The target is the protein archease from the Methanomada group: MKKFEFFDVTADIGFYAYGNNLNEAFENAGLALFNIISKTDNINPITSKSFEITSEDKVSLLYDFLEELLFLHEIEFMLFSEFKVMIDKIDDGYHLNATIEGEDINWDKHYRGDEVKAITFHKMNIVEGNAVKLSAIVDL

The starting binder is a nanobody (VHH) of 116 residues: QLQLVESGGGLVQAGGSMRLSCAASGTVIIKGAGWHRQAPGKQRELVAKIYGDKPDYDDSVKGRFTISRDNTKNTVYLQMNSLKVEDTAVYYCAALIYSGTTKVYWGQGTQVTVSS

Structure prediction before any mutation:
Amino acid sequence: MKKFEFFDVTADIGFYAYGNNLNEAFENAGLALFNIISKTDNINPITSKSFEITSEDKVSLLYDFLEELLFLHEIEFMLFSEFKVMIDKIDDGYHLNATIEGEDINWDKHYRGDEVKAITFHKMNIVEGNAVKLSAIVDL
Amino acid sequence: QLQLVESGGGLVQAGGSMRLSCAASGTVIIKGAGWHRQAPGKQRELVAKIYGDKPDYDDSVKGRFTISRDNTKNTVYLQMNSLKVEDTAVYYCAALIYSGTTKVYWGQGTQVTVSS
């Protein structure tokens, strides 16, 4: 099963991310995001960051997850290439634990892809069956 | 056009305290924020961040600095106590702000000088 794939949206970019379960699909959504910003093959996973999110539903959880990844990228001056996600159902929504790994940005080493300005809700979706497929569009 | 404006910097003696403020213009929601600093000849480094109500700090400032947010004033604060000469730097505010869409904005910086 492919991890992710891109599609064009006028002046922006969209992706599908895939997983055998919701955790893996979210992990591959993170991977897709950082393959827009850079190329994860060139990002060494030597520094770890962790965070938690609580959201009312799965689409809001996906939005908040991608938004926090973008926030950490912008504020920590880091690129990430490894994503581990644990999502649990709670009484009034979902709780996500993430551990992500990467390194400080070095544009002499790292591939400089597109600048992502924002995560959008536009056509954001999650389809669950035997496997999970999610979609997202980001502003460039 | 949304702006972040830092204030509160200046000269302080070692062991003293100072509070930095970072105010966002307009009608906005601050979802997260961070304070960076850049000393002469050094790279800019993150010293404190907050997402929602969950703060996090660099080891060099833990126990001395406190980041907080006042959503009624659209303002983020950095309380700096037990200041050291090594804390001398230009301090920059960054904030994740919703105003129709969510983006990260940066301030212009404020100088903090700690004298011995």

The site centers on a helical stretch of the target, where acidic D64, E67, E68, E74 and E76 lie among Y63, F71 and I75. It extends to the loop residue F77 and a strand at K117–I119. Residues are numbered sequentially along each chain, not by an antibody scheme. All structures and binding effects described here are computed, not measured.

In the starting model, target E67 forms a salt bridge with binder K31 and hydrogen bonds with binder Y51 and T102. Binder Y51 and L96 rest against target F71, and binder V104 against target E74. The nanobody's framework residues H36, R44, L46 and W106 cover target I75–F77.

V104K is predicted to weaken binding to the target greatly. In the starting design, this CDR3 valine lies against target E74. Lysine might seem a natural partner for that glutamate, but the variant has no reliable bound model, so no contacts explain the loss. The change is dropped.

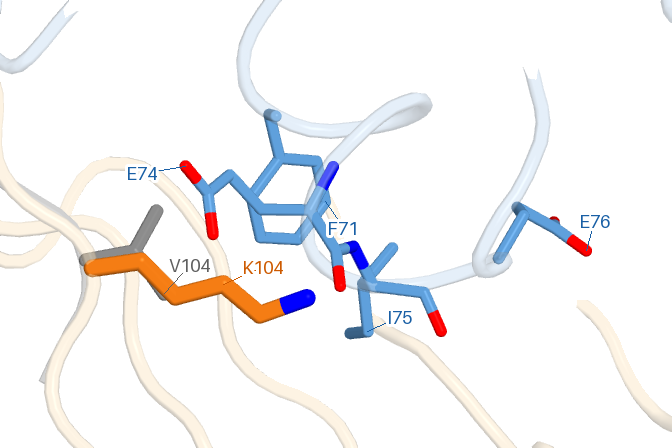
V104K overlaid on the earlier pose, with the old side chain in gray, the new one in orange, and target F71, E74, I75 and E76 in blue. These views use one predicted model apiece and draw its polar contacts as dashes; the text follows the consensus of the predictions, so the two can differ.

The starting binder is altered by G34V, and its predicted grip on the target loosens sharply. G34 in CDR1 only grazes target I75. Valine could in principle add hydrophobic contact, yet the variant cannot be placed with confidence. The position may have little room for a side chain, and glycine stays.

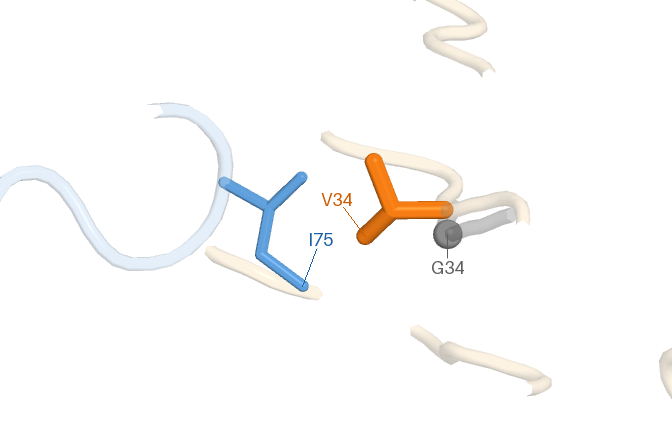
G34V beside target I75.

The G32M variant shows much lower predicted binding than the start. G32, also in CDR1, makes marginal contact with target F71. Methionine often suits aromatic neighbors, but no dependable complex emerges. Added bulk may disturb the fit of the loop, or the backbone may need glycine's flexibility. The change is discarded.

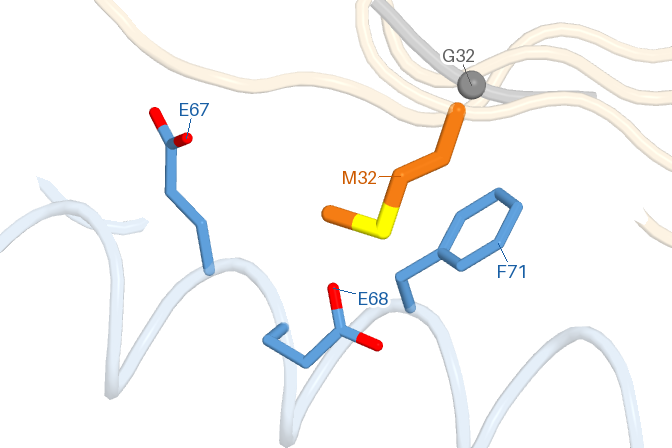
G32M with target E67, E68 and F71.

Following A33T+G34I, the complex shows severely impaired computed binding. Binder A33 lightly touches target F71 and I75, and binder G34 brushes the same isoleucine. The new contacts are uncertain. The result echoes G34V, although the effects of the two changes cannot be separated, and neither is kept.

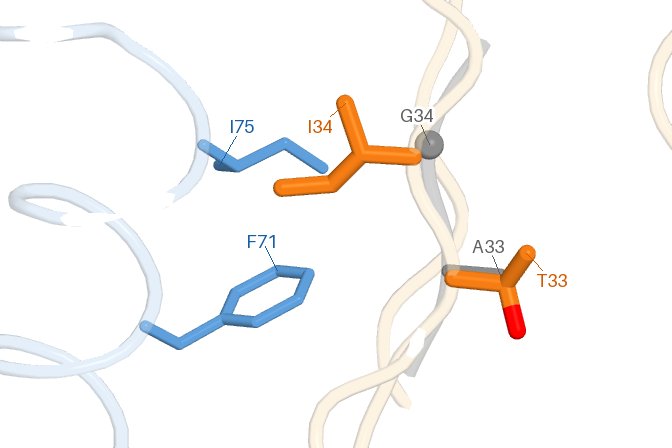
A33T+G34I overlaid on the earlier pose, with target F71 and I75.

L96Y greatly weakens predicted binding relative to the start. This CDR3 leucine sits against target E67 and F71, in the middle of the site. The tyrosine variant has no trustworthy pose, possibly because a rigid ring with a polar tip fits that space less well. Leucine is retained.

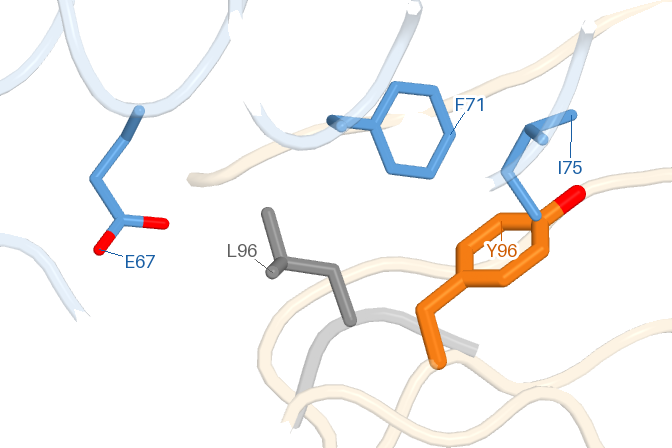
L96Y with target E67, F71 and I75.

When the binder is altered by A94Y+V104K, its modelled grip becomes far looser. In CDR3, A94 originally skims target I75 and V104 meets target E74, while their replacements cannot be reliably located. V104K is already highly unfavorable alone, so little can be inferred about A94Y. Both are dropped.

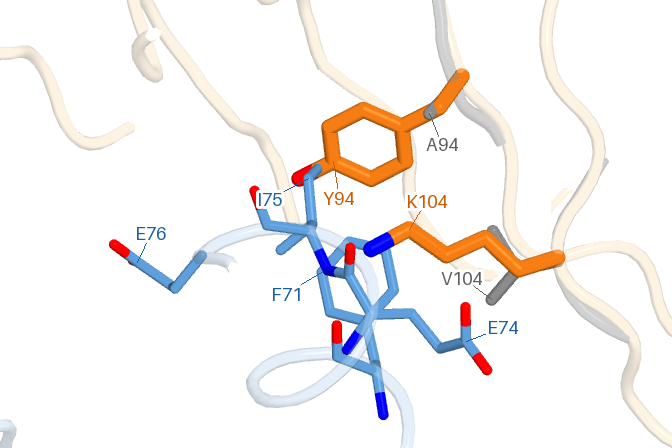
A94Y+V104K overlaid on the earlier pose, with target F71, E74, I75 and E76.

The K31N+V104Y variant shows greatly reduced predicted binding. Neutral asparagine cannot reproduce the salt bridge from binder K31 to target E67, and tyrosine is much larger than the valine beside target E74. Either could matter, but no convincing pose is available to examine. The start remains the best design so far.

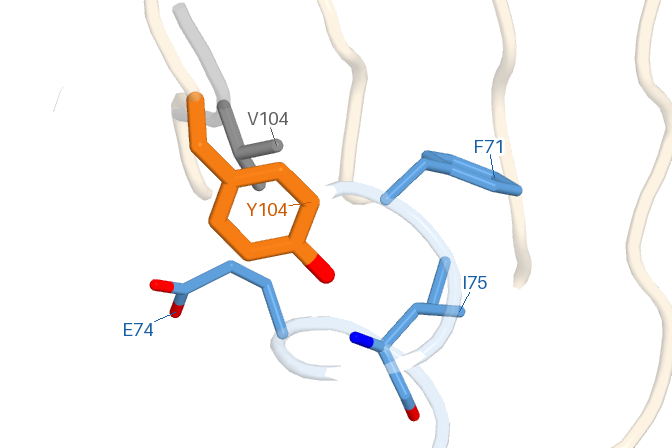
V104Y with target F71, E74 and I75.

Following T102S, the complex shows improved predicted binding. The CDR3 threonine hydrogen-bonds to target Y63 and E67 and rests against E67. Serine, smaller by a methyl group, keeps the interactions with E67 but lacks the bond to Y63 in this model. These contacts do not explain the gain. T102S is carried forward in the best design so far.

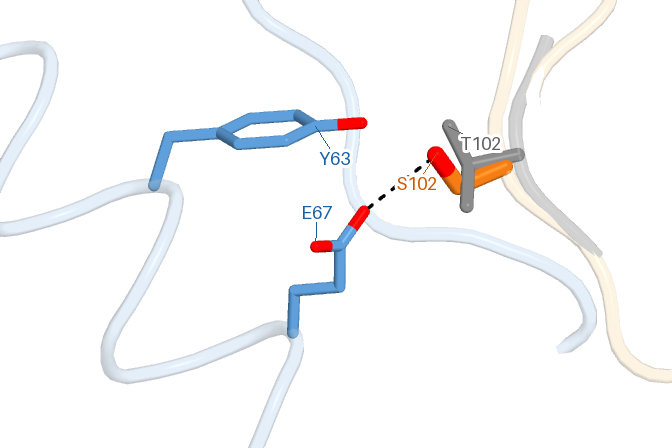
T102S with target Y63 and E67.

Y51H+L96W weakens predicted binding relative to the T102S design. At CDR2 position 51, histidine still lies against target E68 and F71, but the hydrogen bond moves from E67 to E68. Binder W96 keeps leucine's contacts and also reaches target L70. Elsewhere, target E67 loses its packing with binder K31 and its hydrogen bond with S102, and binder H36 parts from target F77. These losses plausibly outweigh the added contact, though neither change is isolated. The pair is set aside.

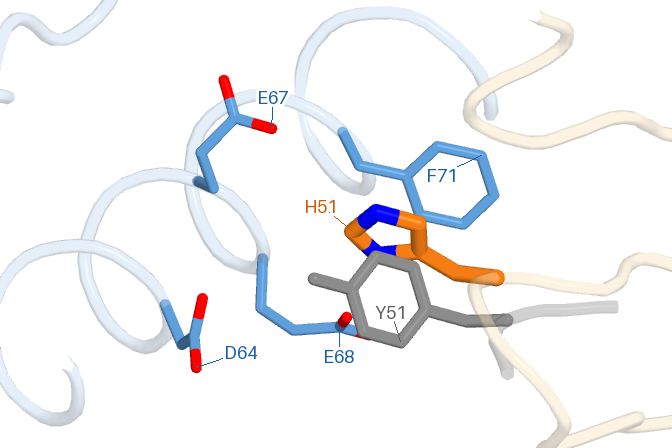
Y51H with target D64, E67, E68 and F71.

The T102S binder is altered by G32L, and its expected grip is greatly loosened. Leucine replaces the glycine at the edge of target F71, leaving no well-defined bound arrangement. As with methionine, a larger side chain seems poorly tolerated even beside a hydrophobic target residue. Glycine is kept.

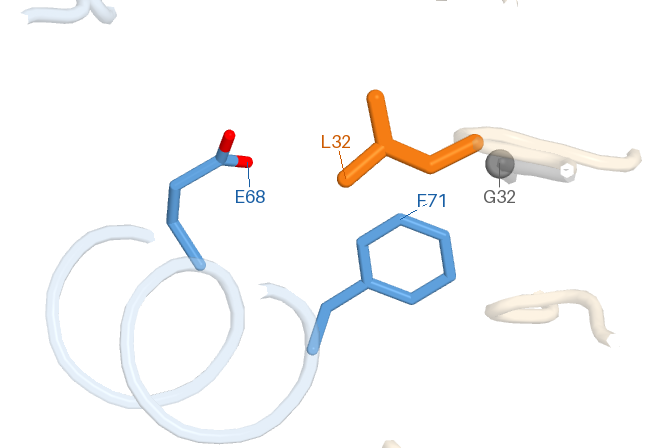
G32L with target E68 and F71.

The G52R variant shows improved predicted binding over the T102S design. Glycine at this CDR2 position has no persistent target contact, whereas arginine forms salt bridges with target D64 and E68. Its long, positively charged side chain suits this acidic patch and probably contributes to the gain. CDR3 also engages further: T101 meets target T120, and S102 settles against target Y63 and hydrogen-bonds to it through the binder backbone. Binder K49 loses contact with target L72. The best design so far is now G52R+T102S.

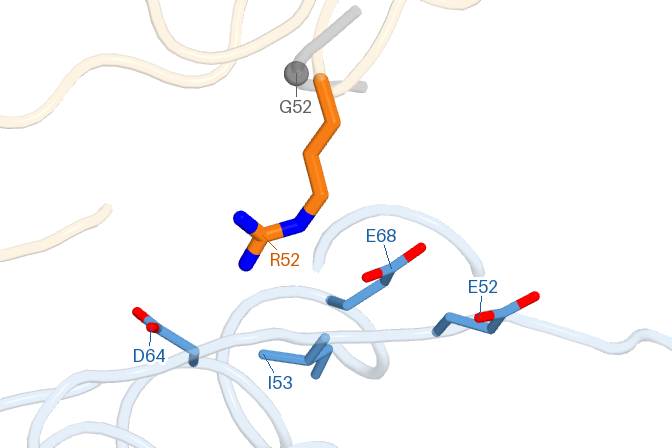
G52R with target E52, I53, D64 and E68.

Following Y51F, the complex shows strongly impaired computed binding against that design. Phenylalanine preserves the packing against target E68 and F71 but lacks the hydroxyl that bonds to E67. In CDR3, T101 leaves target T120, and S102 loses both its packing with target Y63 and its backbone-to-backbone hydrogen bond with target I119. Since only a hydroxyl is removed, its bond appears to help position the wider interface. Tyrosine stays.

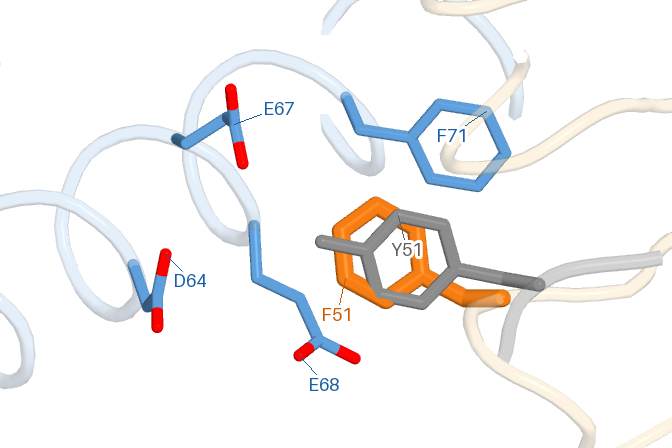
Y51F with target D64, E67, E68 and F71.

G34R+S102I is predicted to weaken binding severely. Binder S102 hydrogen-bonds to target Y63 and E67 and pairs with the backbone of target I119. Isoleucine has no hydroxyl for the side-chain bonds, while arginine adds bulk at the glycine near target I75. The pose is too uncertain to assign the loss to either change, and both are discarded.

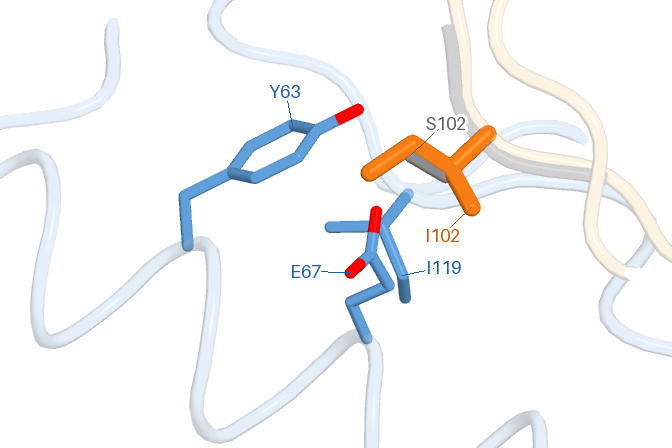
S102I overlaid on the earlier pose, with target Y63, E67 and I119.

The G52R+T102S binder is altered by K103S, which loosens its predicted grip. The CDR3 lysine lies against target K117, whereas serine hydrogen-bonds to that residue's backbone. Meanwhile, binder T101 loses contact with target T120, and binder S102 loses its packing with target Y63 and its backbone bond to I119. The new bond apparently does not compensate, and the best design so far is unchanged.

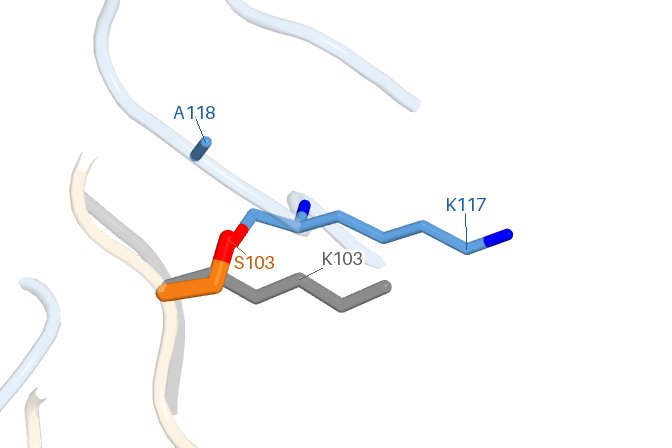
K103S with target K117 and A118.

The T101G+K103S variant shows better predicted binding than G52R+T102S. Where binder T101 rested against target T120, glycine only brushes Y63, I119 and T120. Binder S103 again trades lysine's packing for a bond to the backbone of target K117, but now S102 keeps its contacts and framework W106 gains contact with target I75. Comparison with K103S alone shows that T101G helps in this background, perhaps by letting the loop adjust to the target strand. T101G is not tested by itself. Both changes are carried forward.

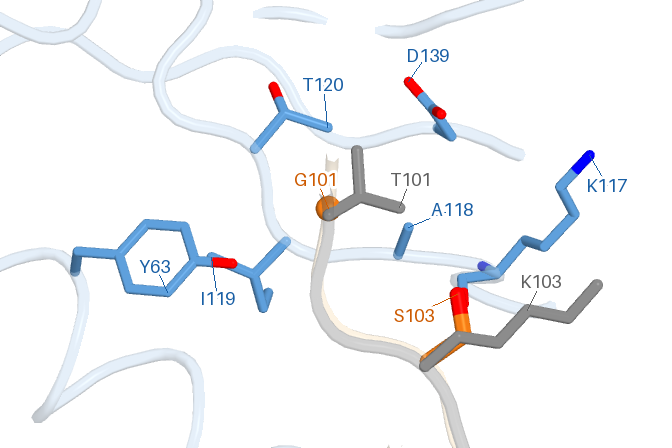
T101G+K103S with target Y63, K117, A118, I119, T120 and D139.

Following Y51R+V104Q, the complex shows far poorer predicted binding than the best design so far. Binder R51 replaces tyrosine's hydrogen bond with salt bridges to target E67 and E68 and still contacts F71. Binder Q104 keeps target E74 but loses the contact with F71 that valine makes in this background. Binder R52 also disengages from target D64, and W106 from target I75. The new charge pairs seem not to offset these losses, though the changes cannot be judged separately. Neither is kept.

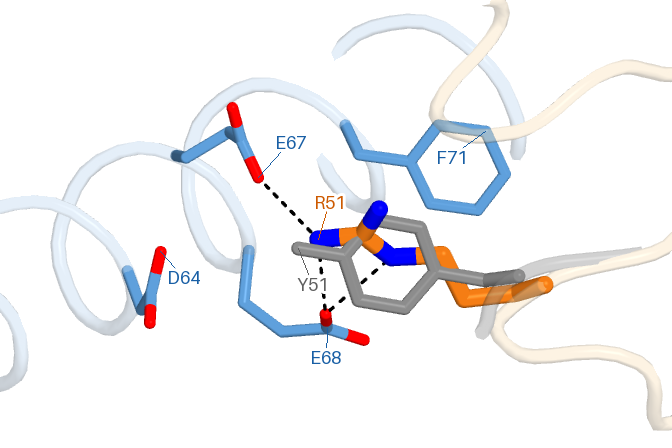
Y51R with target D64, E67, E68 and F71.

G32R greatly weakens computed binding. Unlike glycine, which scarcely reaches target F71, arginine lies against target E67, E68 and F71, forms salt bridges with the glutamates and hydrogen-bonds to the backbone of D64. Binder Y51 gains contact with target I53 but loses its hydrogen bond to E67. Binder K31 no longer packs against target E67, and K49 loses a salt bridge to target E76. A large residue here seems to disturb the existing fit, consistent with G32M and G32L. The change is dropped.

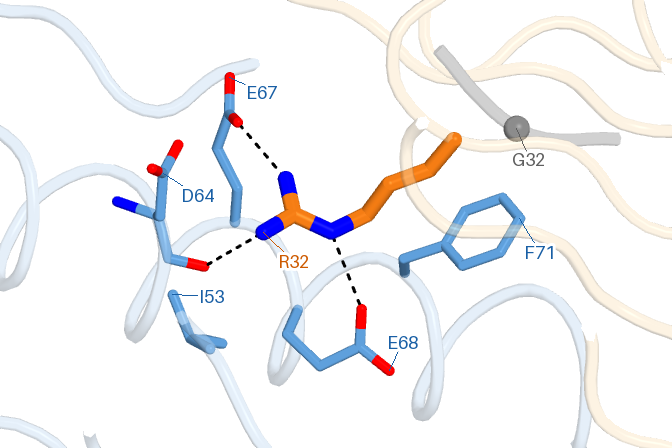
G32R with target I53, D64, E67, E68 and F71.

The best design overall is G52R+T101G+T102S+K103S, which has a confidently modelled interface and is predicted to bind far better than the start: QLQLVESGGGLVQAGGSMRLSCAASGTVIIKGAGWHRQAPGKQRELVAKIYRDKPDYDDSVKGRFTISRDNTKNTVYLQMNSLKVEDTAVYYCAALIYSGGSSVYWGQGTQVTVSS

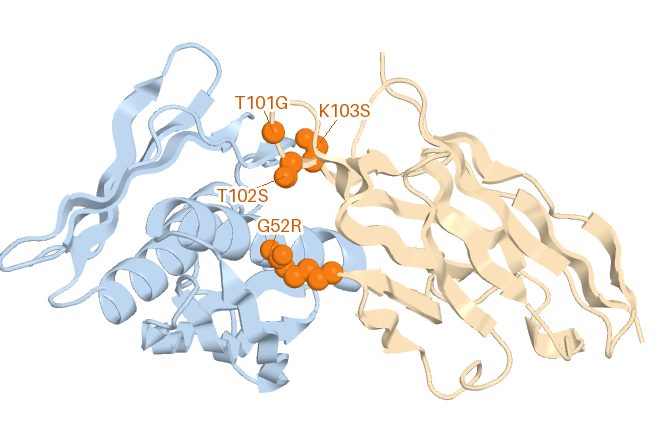
The whole final complex, with the target in pale blue, the binder in pale orange and the side chains that differ from the start as orange spheres.

The predictions favor a binder that meets the target's acidic helix with well-placed hydrogen-bond donors and positive charges. Target E67 is central, engaged by binder K31 and the hydroxyls of Y51 and S102. The tyrosine hydroxyl is especially important, and serine is preferred to threonine at position 102. Binder R52 and K49 pair with target D64 and E76, respectively. The nonpolar surface is covered by aliphatic L96 and V104 and the Y51 ring on target F71, Y98 on target Y63, and framework H36, R44, L46 and W106 around target I75 and F77. Along the target strand, the models favor the small binder residues G101, S102 and S103 together, with the serines bonding to the backbone of target I119 and K117.

The predictions disfavor larger residues at binder G32 and G34, tyrosine at 96, lysine at 104, loss of the Y51 hydroxyl, and K103S without T101G. Positive charge helps at binder position 52, which had no steady contact, but is not favored wherever a target acid lies nearby. New contacts appear most useful when they leave the hydrogen bonds to target E67 and the adjoining strand intact.